Q: The target is a DUF2958 domain-containing protein from Acidobacteriota, possibly just one domain of it: MQLLTGELRASIPRLYSQEHVRLDERIVHAKFFFPAGNWTWFVTEGEEEDRDYRMFGFVIGFEEEWGYFSLNELESISAHGWTVERDIHFEPGKFADVIESFRKERGL
The binder is an antibody Fv, heavy chain then light chain: VH: EVKLVESGGGLVKPGGSLKLSCAASGFTLKDYFMSWVRQTADKRLEWVASILLLDITYYSGSVKGRFTISRDIARNILYLQMSSLRSEDTAMYYCARLIFGPFDEAHWGQGTLVTVSS VL: DVVVTQTPLSLPVSLGDQASISCRSSEVVRNPYGISNLEWYLQKPGQSPKLLIYKASNRAPGVPDRFSGSGSGTDFTLKISRVEAEDLGVYYCFDTSKSELKFGGGTKLEIK

Predicted starting complex, target first:
């Protein structure tokens, strides 16, 4: 599986390009998840950085927060053969709508 | 802050059983993967078992079928049930929160000694 | 079955010397994304192991920059540029790239 496809690299807005857009109005372009750990990453911005790709988005783990993470960090997450996956059925949408649907699906 | 305290070790005969406990504080077990790692007298380290979120479990080949890792989320305690013990199971048993992706900290307890001898 | 071998088993040094410890695996240390999930630990006498290096070359928080990790594939190296007294103990590499997790056999760093 490829976490960050060429299409995603081309479509995701650059870091800091949406400073005047409210967080809940930003488009989520990709969803990553760790199946064995209930971690989820929603990506709203990203940019090539050195030999990595730095992203900004909403992270759901043991807490929920907006923050930065990188492709290398996601690719390095593993436990006993489990790895981070891309939700290939995810459809881009506003964060407010994406998070509402996500929480209903999980019973949150 | 993060603290792991193992207990339940002791002397046991081959073929016997023993249950180890690890009391965790400073974090909630439900949010982390946990492992048991043992160290023999020659100082070699061996991973023994892990429990992931959703209670998915893994065992080293040397203990599979004899040991069971489990946890009590309400009490924040990790367990290792050991059965059919052999002399080669003699070791210091550590409870560990090993490193996974977004975390760059590992935490180990001080260990509890298990001696399997006739 | 995966075997992880460390050399040397014992490494006597003088304070201020460079030290180099090798870790070799019978299989490639690589997760599905090509990341080398290999860690280095130091266990000082009477203590539990403490993380030094993760993902082959990243220093854990608080680890001095005299420690460096390198390598890929089956061969990995930990270097200490100038050994200090607090560096003494047993060093372990740890392969977490697969379903079964494997430690190397350990290398004891000691003063001549």
């Amino acid at each position: 599986m490829q976490l960050l496809t060429g299409e995603l690299r081309a479509s995701i807005p650059r870091l800091y390009s949406q400073e005047h857009v409210r967080l809940d109005e930003r488009i989520v372009h990709a969803k990553f998840f760790f199946p064995a750990g209930n971690w989820t990453w929603f990506v709203t911005e990203g940019e090539e950085e050195d030999r990595d790709y730095r992203m900004f988005g909403f992270v759901i783990g043991f807490e929920e927060e907006w923050g930065y993470f990188s492709l290398n960090e996601l690719e390095s997450i593993s436990a006993h053969g489990w790895t981070v996956e891309r939700d290939i059925h995810f459809e881009p949408g506003k964060f407010a709508d994406v998070i509402e649907s996500f929480r209903k699906e999980r019973g949150l | 802050e993060v603290k792991l305290v193992e207990s339940g070790g002791g002397l046991v005969k081959p073929g016997g059983s023993l249950k180890l406990s690890c009391a965790a504080s400073g974090f909630t077990l439900k949010d982390y993967f946990m492992s048991w790692v043992r160290q023999t007298a020659d100082k070699r380290l061996e991973w023994v078992a892990s429990i992931l979120l959703l209670d998915i479990t893994y065992y080293s080949g040397s203990v599979k079928g004899r040991f069971t890792i489990s946890r009590d989320i309400a009490r924040n305690i990790l367990y290792l049930q050991m059965s059919s013990l052999r002399s080669e199971d003699t070791a210091m048993y550590y409870c560990a929160r090993l490193i996974f992706g977004p975390f760059d900290e590992a935490h180990w307890g001080q260990g509890t000694l298990v001696t399997v001898s006739s | 079955d995966v075997v992880v071998t460390q050399t040397p088993l014992s490494l006597p040094v003088s304070l201020g010397d460079q030290a180099s410890i090798s870790c070799r695996s019978s299989e490639v240390v690589r997760n599905p994304y090509g990341i080398s999930n290999l860690e280095w630990y130091l266990q000082k006498p009477g203590q539990s192991p403490k993380l030094l290096i993760y993902k082959a070359s990243n220093r854990a928080p608080g680890v001095p920059d005299r420690f460096s990790g390198s390598g890929s594939g089956t061969d990995f190296t930990l270097k200490i540029s100038r050994v200090e007294a607090e560096d003494l103990g047993v060093y372990y590499c740890f392969d977490t790239s697969k379903s079964e997790l494997k430690f190397g056999g350990g290398t004891k760093l000691e003063i001549k």
Residues are numbered sequentially along each chain. What does the target offer at the site?

A: Mostly loops, rich in aromatic residues. Target Phe34, Trp39, Phe62 and Trp82 lie in loops and Trp41 in a strand, with His80 near the middle. Glu73, Glu75 and Ser76 come from helices, and Ile77, Ser78, Thr83 and Val84 from loops. In the starting design, the heavy chain covers Phe34 to Trp39, Phe62 and His80, while the light chain covers Leu3, Glu75, Ser76 and the Thr83–Val84 edge. All structures and all changes in binding here come from a prediction model, and none has been measured in the lab.

Q: Take a variant with two mutations in CDR-L3, light p.Ser99Phe + light p.Leu101Phe. How does it fare?

A: It is predicted to weaken binding greatly, so the starting design stays the running best. Light Ser99 had a backbone hydrogen bond to target His80, and light Leu101 lay against the same histidine. Neither phenylalanine keeps a steady contact, and the whole pose shifts. The added bulk may not fit here, though the pair can't show which mutation matters more.

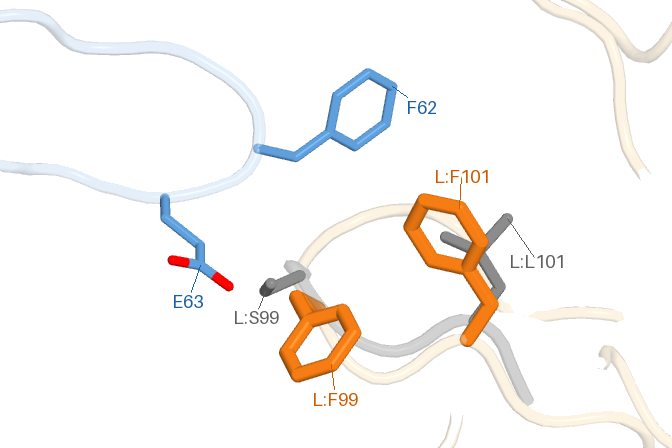
Light p.Ser99Phe and p.Leu101Phe, with the old binder laid onto the new pose: old side chains gray, new ones orange, target residues Phe62 and Glu63 blue. Here and below, any dashes link polar atoms that lie close in one sampled model; only those that persist from model to model count as bonds in the text.

Q: Next, heavy p.Leu53Pro in CDR-H2 + light p.Ile35Val in CDR-L1?

A: This variant is predicted to strengthen binding, and both mutations are carried forward. Heavy Leu53 shared a backbone-to-backbone hydrogen bond with target Ala36 and touched Gly37. Proline gives up the bond but keeps Gly37, and its neighbor, heavy Leu54, now reaches both residues. Light Val35 still rests on Glu75 and Ser76, as isoleucine did. Heavy Phe33 trades Phe34 for His80. The new contacts of Leu54 may make up for the lost bond, but the two mutations aren't separated.

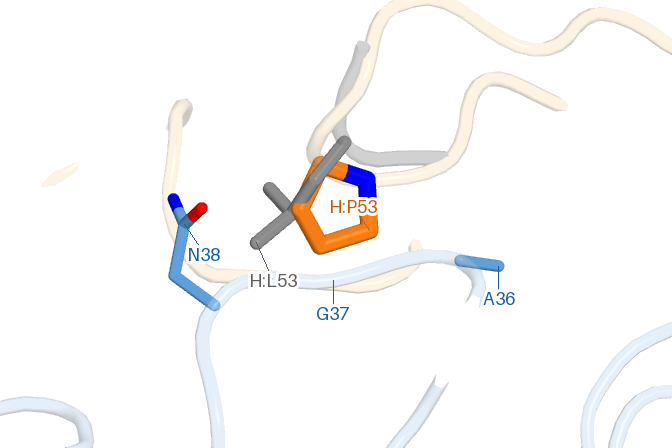
Heavy p.Leu53Pro beside target residues Ala36, Gly37 and Asn38.

Q: Now four together: heavy p.Ile99Pro + heavy p.Gly101Phe + heavy p.Ala106Ser, all in CDR-H3, + light p.Asn37Asp in CDR-L1?

A: Binding is predicted to strengthen again, and all four become part of the running best. The most visible change is at heavy 101. Glycine only grazed target Ile77, whereas phenylalanine lies against Trp39, Trp41, Glu73 and Ile77. Light Asn37 bonded to the backbone of Ser76; Asp37 instead hydrogen-bonds to Ser78. Heavy Pro99 and Ser106 make no steady contact. An aromatic side chain among tryptophans is a plausible source of the gain, but nothing here isolates it.

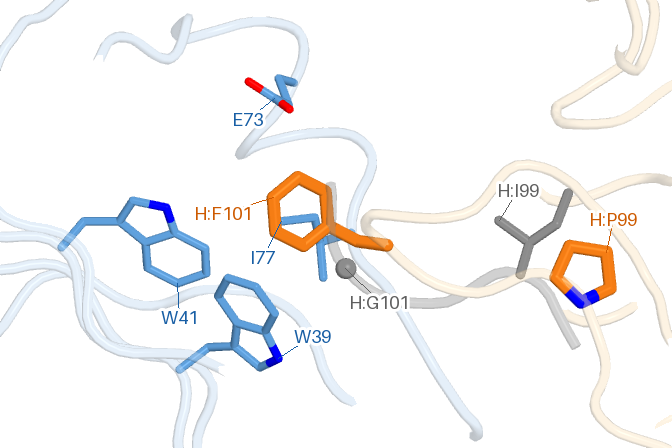
Heavy p.Gly101Phe and p.Ile99Pro beside target residues Trp39, Trp41, Glu73 and Ile77.

Q: What about heavy p.Tyr58Leu in CDR-H2 + heavy p.Phe103Ala in CDR-H3?

A: Little changes: predicted binding stays about the same, and the running best is kept. Heavy Tyr58 sat on target His80 and hydrogen-bonded to Trp82. Leucine loses the bond but touches both residues. Heavy Phe103 leaned on Phe62, and alanine no longer reaches it. Other heavy-chain residues still cover Phe62, which may be why the loss appears to cost little.

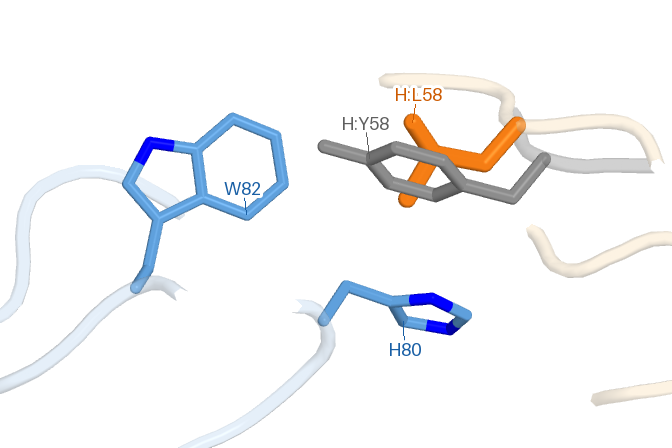
Heavy p.Tyr58Leu beside target residues His80 and Trp82.

Q: And light p.Ser97Thr + light p.Leu101Glu, both in CDR-L3?

A: The pair is predicted to weaken binding, so neither mutation is kept. Light Thr97 actually gains a backbone-to-backbone hydrogen bond with target Gly81, where serine only brushed past. Light Glu101 still lies against His80, as leucine did. The contact list therefore doesn't explain the loss; one possibility is that a charged side chain suits this spot less well than a greasy one.

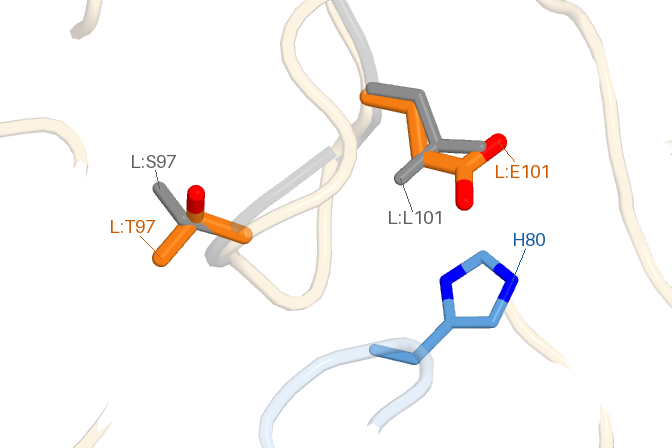
Light p.Leu101Glu and p.Ser97Thr beside target residue His80.

Q: Consider heavy p.Tyr32Arg in CDR-H1 + heavy p.Phe103Arg in CDR-H3 + light p.Asn31Tyr in CDR-L1 + light p.Ser99Thr in CDR-L3.

A: A large loss: this variant is predicted to weaken binding far below the running best, which stands. Heavy Arg103 leaves target Phe62 for a salt bridge with Glu73 and a hydrogen bond to the backbone of Tyr68. Light Tyr31 loses both Asn31's bond to the backbone of Glu75 and its contact with Thr83. Heavy Arg32 stays on Phe62, and light Thr99 keeps the backbone bond to His80. Nearby, heavy Phe100 drops Phe34 and Ile77. The new salt bridge evidently doesn't offset the rest, but four mutations leave the cause open.

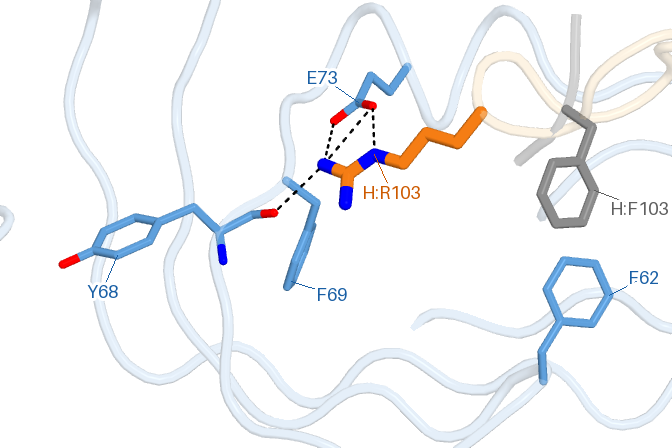
Heavy p.Phe103Arg beside target residues Phe62, Tyr68, Phe69 and Glu73.

Q: Two in CDR-H2, then: heavy p.Ser50Arg + heavy p.Pro53Ser?

A: Binding is again predicted to weaken greatly, and both are dropped. Heavy Ser50 made a hydrogen bond to target His80 and lay against it. Arginine keeps only the second contact. Heavy Ser53, like proline before it, merely skims Ala36 and Gly37. On the light chain, Lys55 loses a hydrogen bond to Ser78. A long, charged side chain may be a poor substitute for a small polar one at heavy 50.

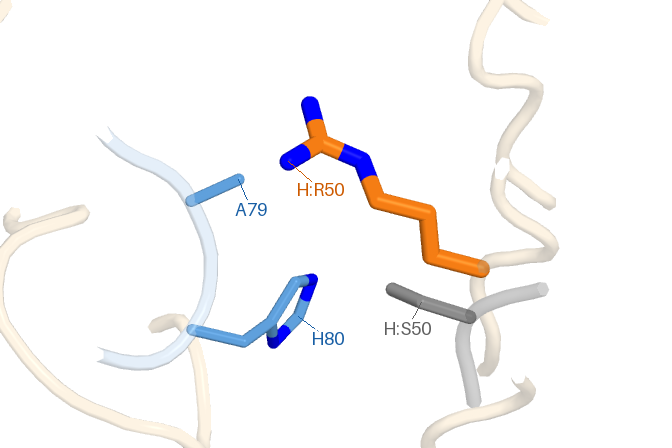
Heavy p.Ser50Arg beside target residues Ala79 and His80.

Q: Heavy p.Tyr58Leu returns, this time with light p.Tyr33Gly in CDR-L1. What happens?

A: This variant is predicted to weaken binding by a wide margin, and the running best holds. Heavy Leu58 behaves as before, touching target His80 and Trp82 without the hydrogen bond. Light Tyr33 lay against Leu3, Glu75 and Thr83 and bonded to the backbone of Val84; glycine only grazes Glu75 and Thr83. Since heavy p.Tyr58Leu made little difference alongside another mutation, suspicion falls on the missing tyrosine side chain, without proof.

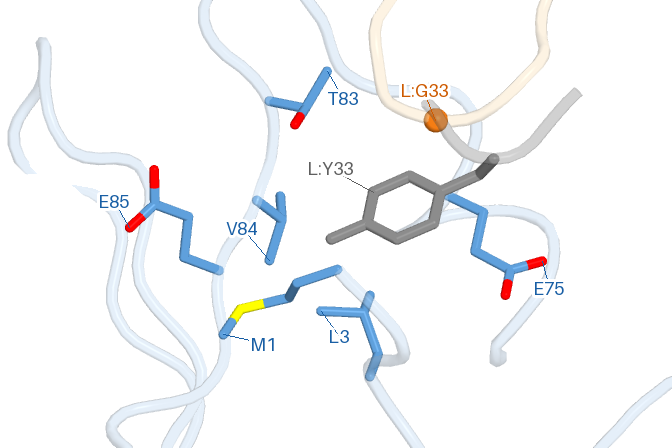
Light p.Tyr33Gly beside target residues Met1, Leu3, Glu75, Thr83, Val84 and Glu85.

Q: Suppose light 33 becomes alanine: heavy p.Tyr32His + light p.Tyr33Ala + light p.Ser97Gly + light p.Ser99Leu?

A: This one, too, is predicted to weaken binding greatly, and nothing is carried forward. Light Ala33 loses target Leu3 and the bond to Val84, with only faint contact to Glu75 and Thr83. The other three hold much as they were: heavy His32 on Phe62, light Gly97 just reaching Gly81, and light Leu99 with its backbone bond to His80. In CDR-H3, Phe101 lets go of Trp41, and Pro102 of Trp39 and Phe62. Alanine is probably too small to replace tyrosine, though three other mutations came with it.

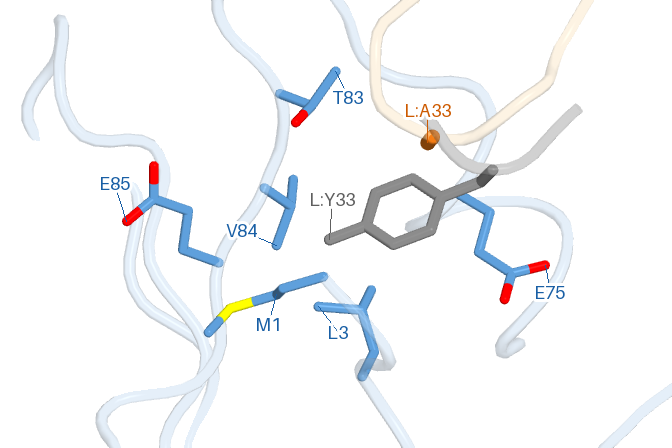
Light p.Tyr33Ala beside target residues Met1, Leu3, Glu75, Thr83, Val84 and Glu85.

Q: Back to the heavy chain, with p.Pro53Gly in CDR-H2 + p.Phe101Ser in CDR-H3?

A: The prediction is weaker binding, so the running best remains. Heavy Gly53 restores a backbone-to-backbone hydrogen bond with target Ala36. Heavy Ser101, however, gives up Trp39, Trp41 and Glu73 and only grazes Ile77. A small polar side chain can't fill the space of an aromatic ring, which may outweigh the regained bond.

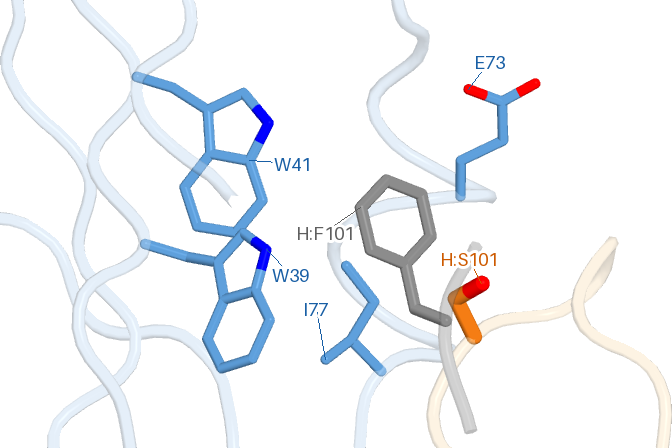
Heavy p.Phe101Ser beside target residues Trp39, Trp41, Glu73 and Ile77.

Q: What if heavy 101 stays greasy: heavy p.Phe101Leu + light p.Tyr33Arg + light p.Val35Leu + light p.Leu101Arg?

A: Even so, the variant is predicted to weaken binding greatly, and all four are set aside. Heavy Leu101 keeps target Trp39 and Ile77 and adds Phe62, but leaves Trp41 and Glu73. Light Arg33 looks busy: it keeps Leu3, Glu75 and Thr83, forms a salt bridge with Glu75 and bonds to the backbone of Met1, while losing Val84. Light Leu35 touches Glu75 and Ser76 only lightly, and light Arg101 remains on His80. These contacts don't account for so large a drop.

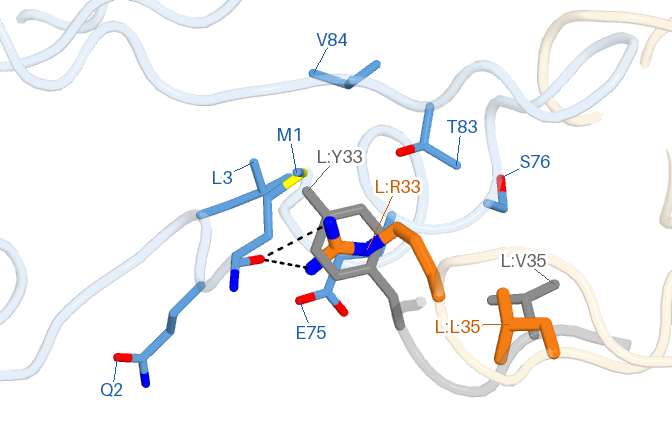
Light p.Tyr33Arg and p.Val35Leu beside target residues Met1, Gln2, Leu3, Glu75, Ser76, Thr83 and Val84.

Q: Heavy p.Phe101Ser again, now with heavy p.Ser50Gly?

A: Predicted binding weakens here as well, and the running best is unchanged. Heavy Gly50 has no side chain to hydrogen-bond with target His80 and only skims it. Heavy Ser101 keeps Ile77 but loses Trp39, Trp41 and Glu73. Both losses could contribute, and the variant doesn't divide them.

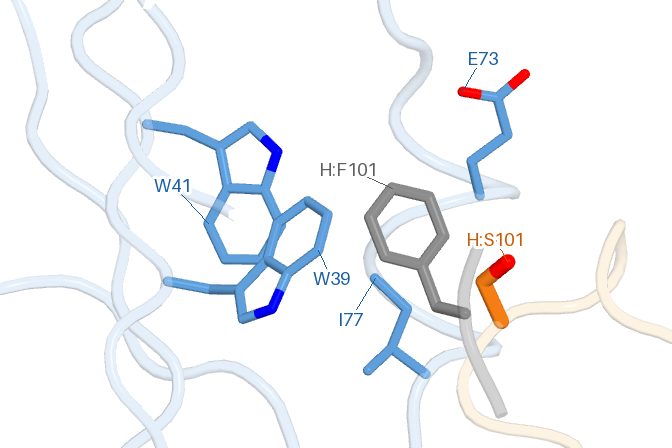
Heavy p.Phe101Ser beside target residues Trp39, Trp41, Glu73 and Ile77, in the variant with heavy p.Ser50Gly.

Q: On the light chain, p.Pro32Asn in CDR-L1 + p.Glu100Asp in CDR-L3?

A: This pair is predicted to strengthen binding, and both mutations join the running best. Light Pro32 lay against target Thr83; asparagine does the same and adds a hydrogen bond to it. Light residue 100 has no steady contact before or after, and its negative charge is unchanged. The new polar contact is the likelier source of the gain, though position 100 isn't ruled out.

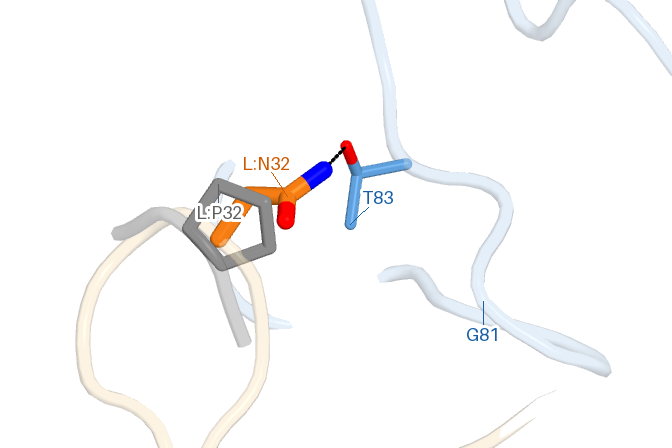
Light p.Pro32Asn beside target residues Gly81 and Thr83.

Q: Then heavy p.Pro53Thr + light p.Asn31Gly + light p.Asn32Arg + light p.Leu101Phe?

A: Binding is predicted to weaken greatly, and light Asn31 and Asn32 stay. Light Gly31 loses the bond to the backbone of target Glu75 and the contact with Thr83. Light Arg32 still lies on Thr83 but without the hydrogen bond. Heavy Thr53 gains a bond to the backbone of Ala36, and light Phe101 remains on His80. Losing polar contacts in CDR-L1 may explain part of the drop.

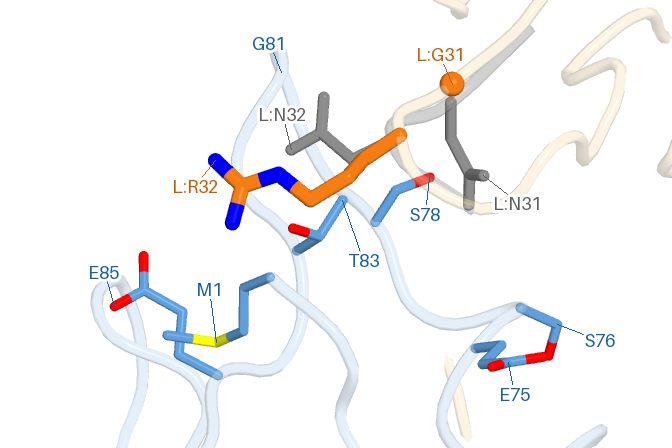
Light p.Asn32Arg and p.Asn31Gly beside target residues Met1, Glu75, Ser76, Ser78, Gly81, Thr83 and Glu85.

Q: And heavy p.Tyr58Glu + light p.Ser99Arg?

A: Predicted binding is about level with the running best, so neither mutation is adopted. Heavy Glu58 stays against target His80 but loses the hydrogen bond to Trp82. Light Arg99 keeps the hydrogen bond to His80, which comes from the backbone rather than the side chain. That may be why this swap is tolerated.

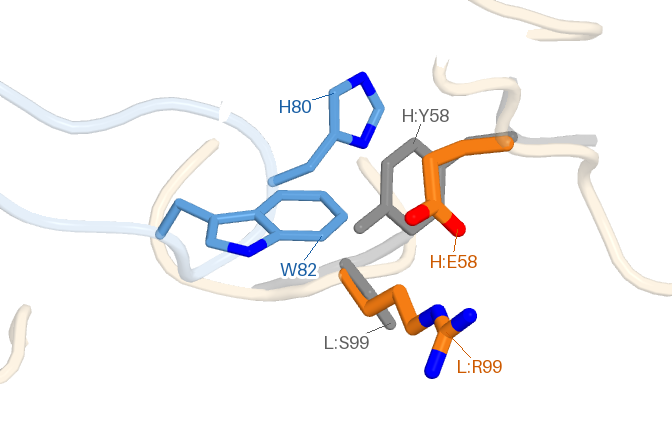
Heavy p.Tyr58Glu and light p.Ser99Arg beside target residues His80 and Trp82.

Q: Which design ends up best?

A: The one completed by light p.Pro32Asn + light p.Glu100Asp, which also carries heavy p.Leu53Pro, p.Ile99Pro, p.Gly101Phe and p.Ala106Ser, and light p.Ile35Val and p.Asn37Asp. It is predicted to bind far better than the starting design: VH: EVKLVESGGGLVKPGGSLKLSCAASGFTLKDYFMSWVRQTADKRLEWVASILPLDITYYSGSVKGRFTISRDIARNILYLQMSSLRSEDTAMYYCARLPFFPFDESHWGQGTLVTVSS VL: DVVVTQTPLSLPVSLGDQASISCRSSEVVRNNYGVSDLEWYLQKPGQSPKLLIYKASNRAPGVPDRFSGSGSGTDFTLKISRVEAEDLGVYYCFDTSKSDLKFGGGTKLEIK

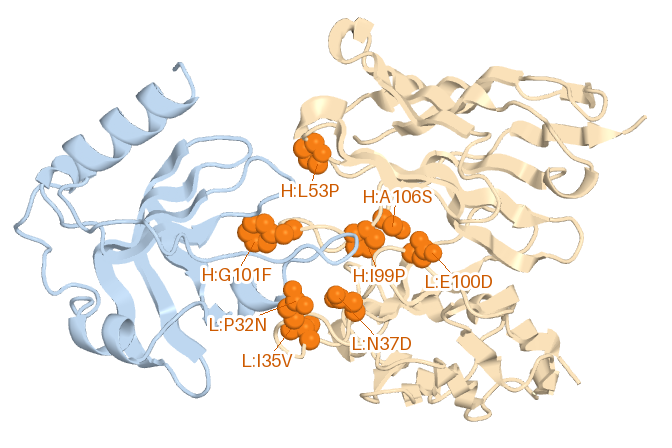
The whole final complex, target pale blue and binder pale orange, with side chains that differ from the start as orange spheres.

Q: So what does this target want from a binder?

A: The predictions favor an aromatic side chain at heavy 101, set among target Trp39, Trp41, Glu73 and Ile77; variants with serine or leucine there all score lower, always with other mutations present. They favor tyrosine at light 33, reaching Leu3, Glu75, Thr83 and the backbone of Val84. Glycine, alanine and arginine each appear only in variants with large predicted losses.

Small polar side chains suit heavy 50, facing His80, and light 31 and 32, facing Glu75 and Thr83. Leucine is the safest choice at light 101: phenylalanine, glutamate and arginine all come with predicted losses, though never alone.

Some positions look more forgiving. Heavy 58 accepts leucine or glutamate in variants that hold level, and heavy 103 accepts alanine in one of them. At light 99 the backbone bond to His80 matters more than the side chain, although phenylalanine there accompanies a shifted pose.

What to avoid is trimming the large side chains at light 33 and heavy 101, or putting arginine at heavy 50. A new salt bridge or hydrogen bond is no guarantee either: several variants gain one and are still predicted to bind less well.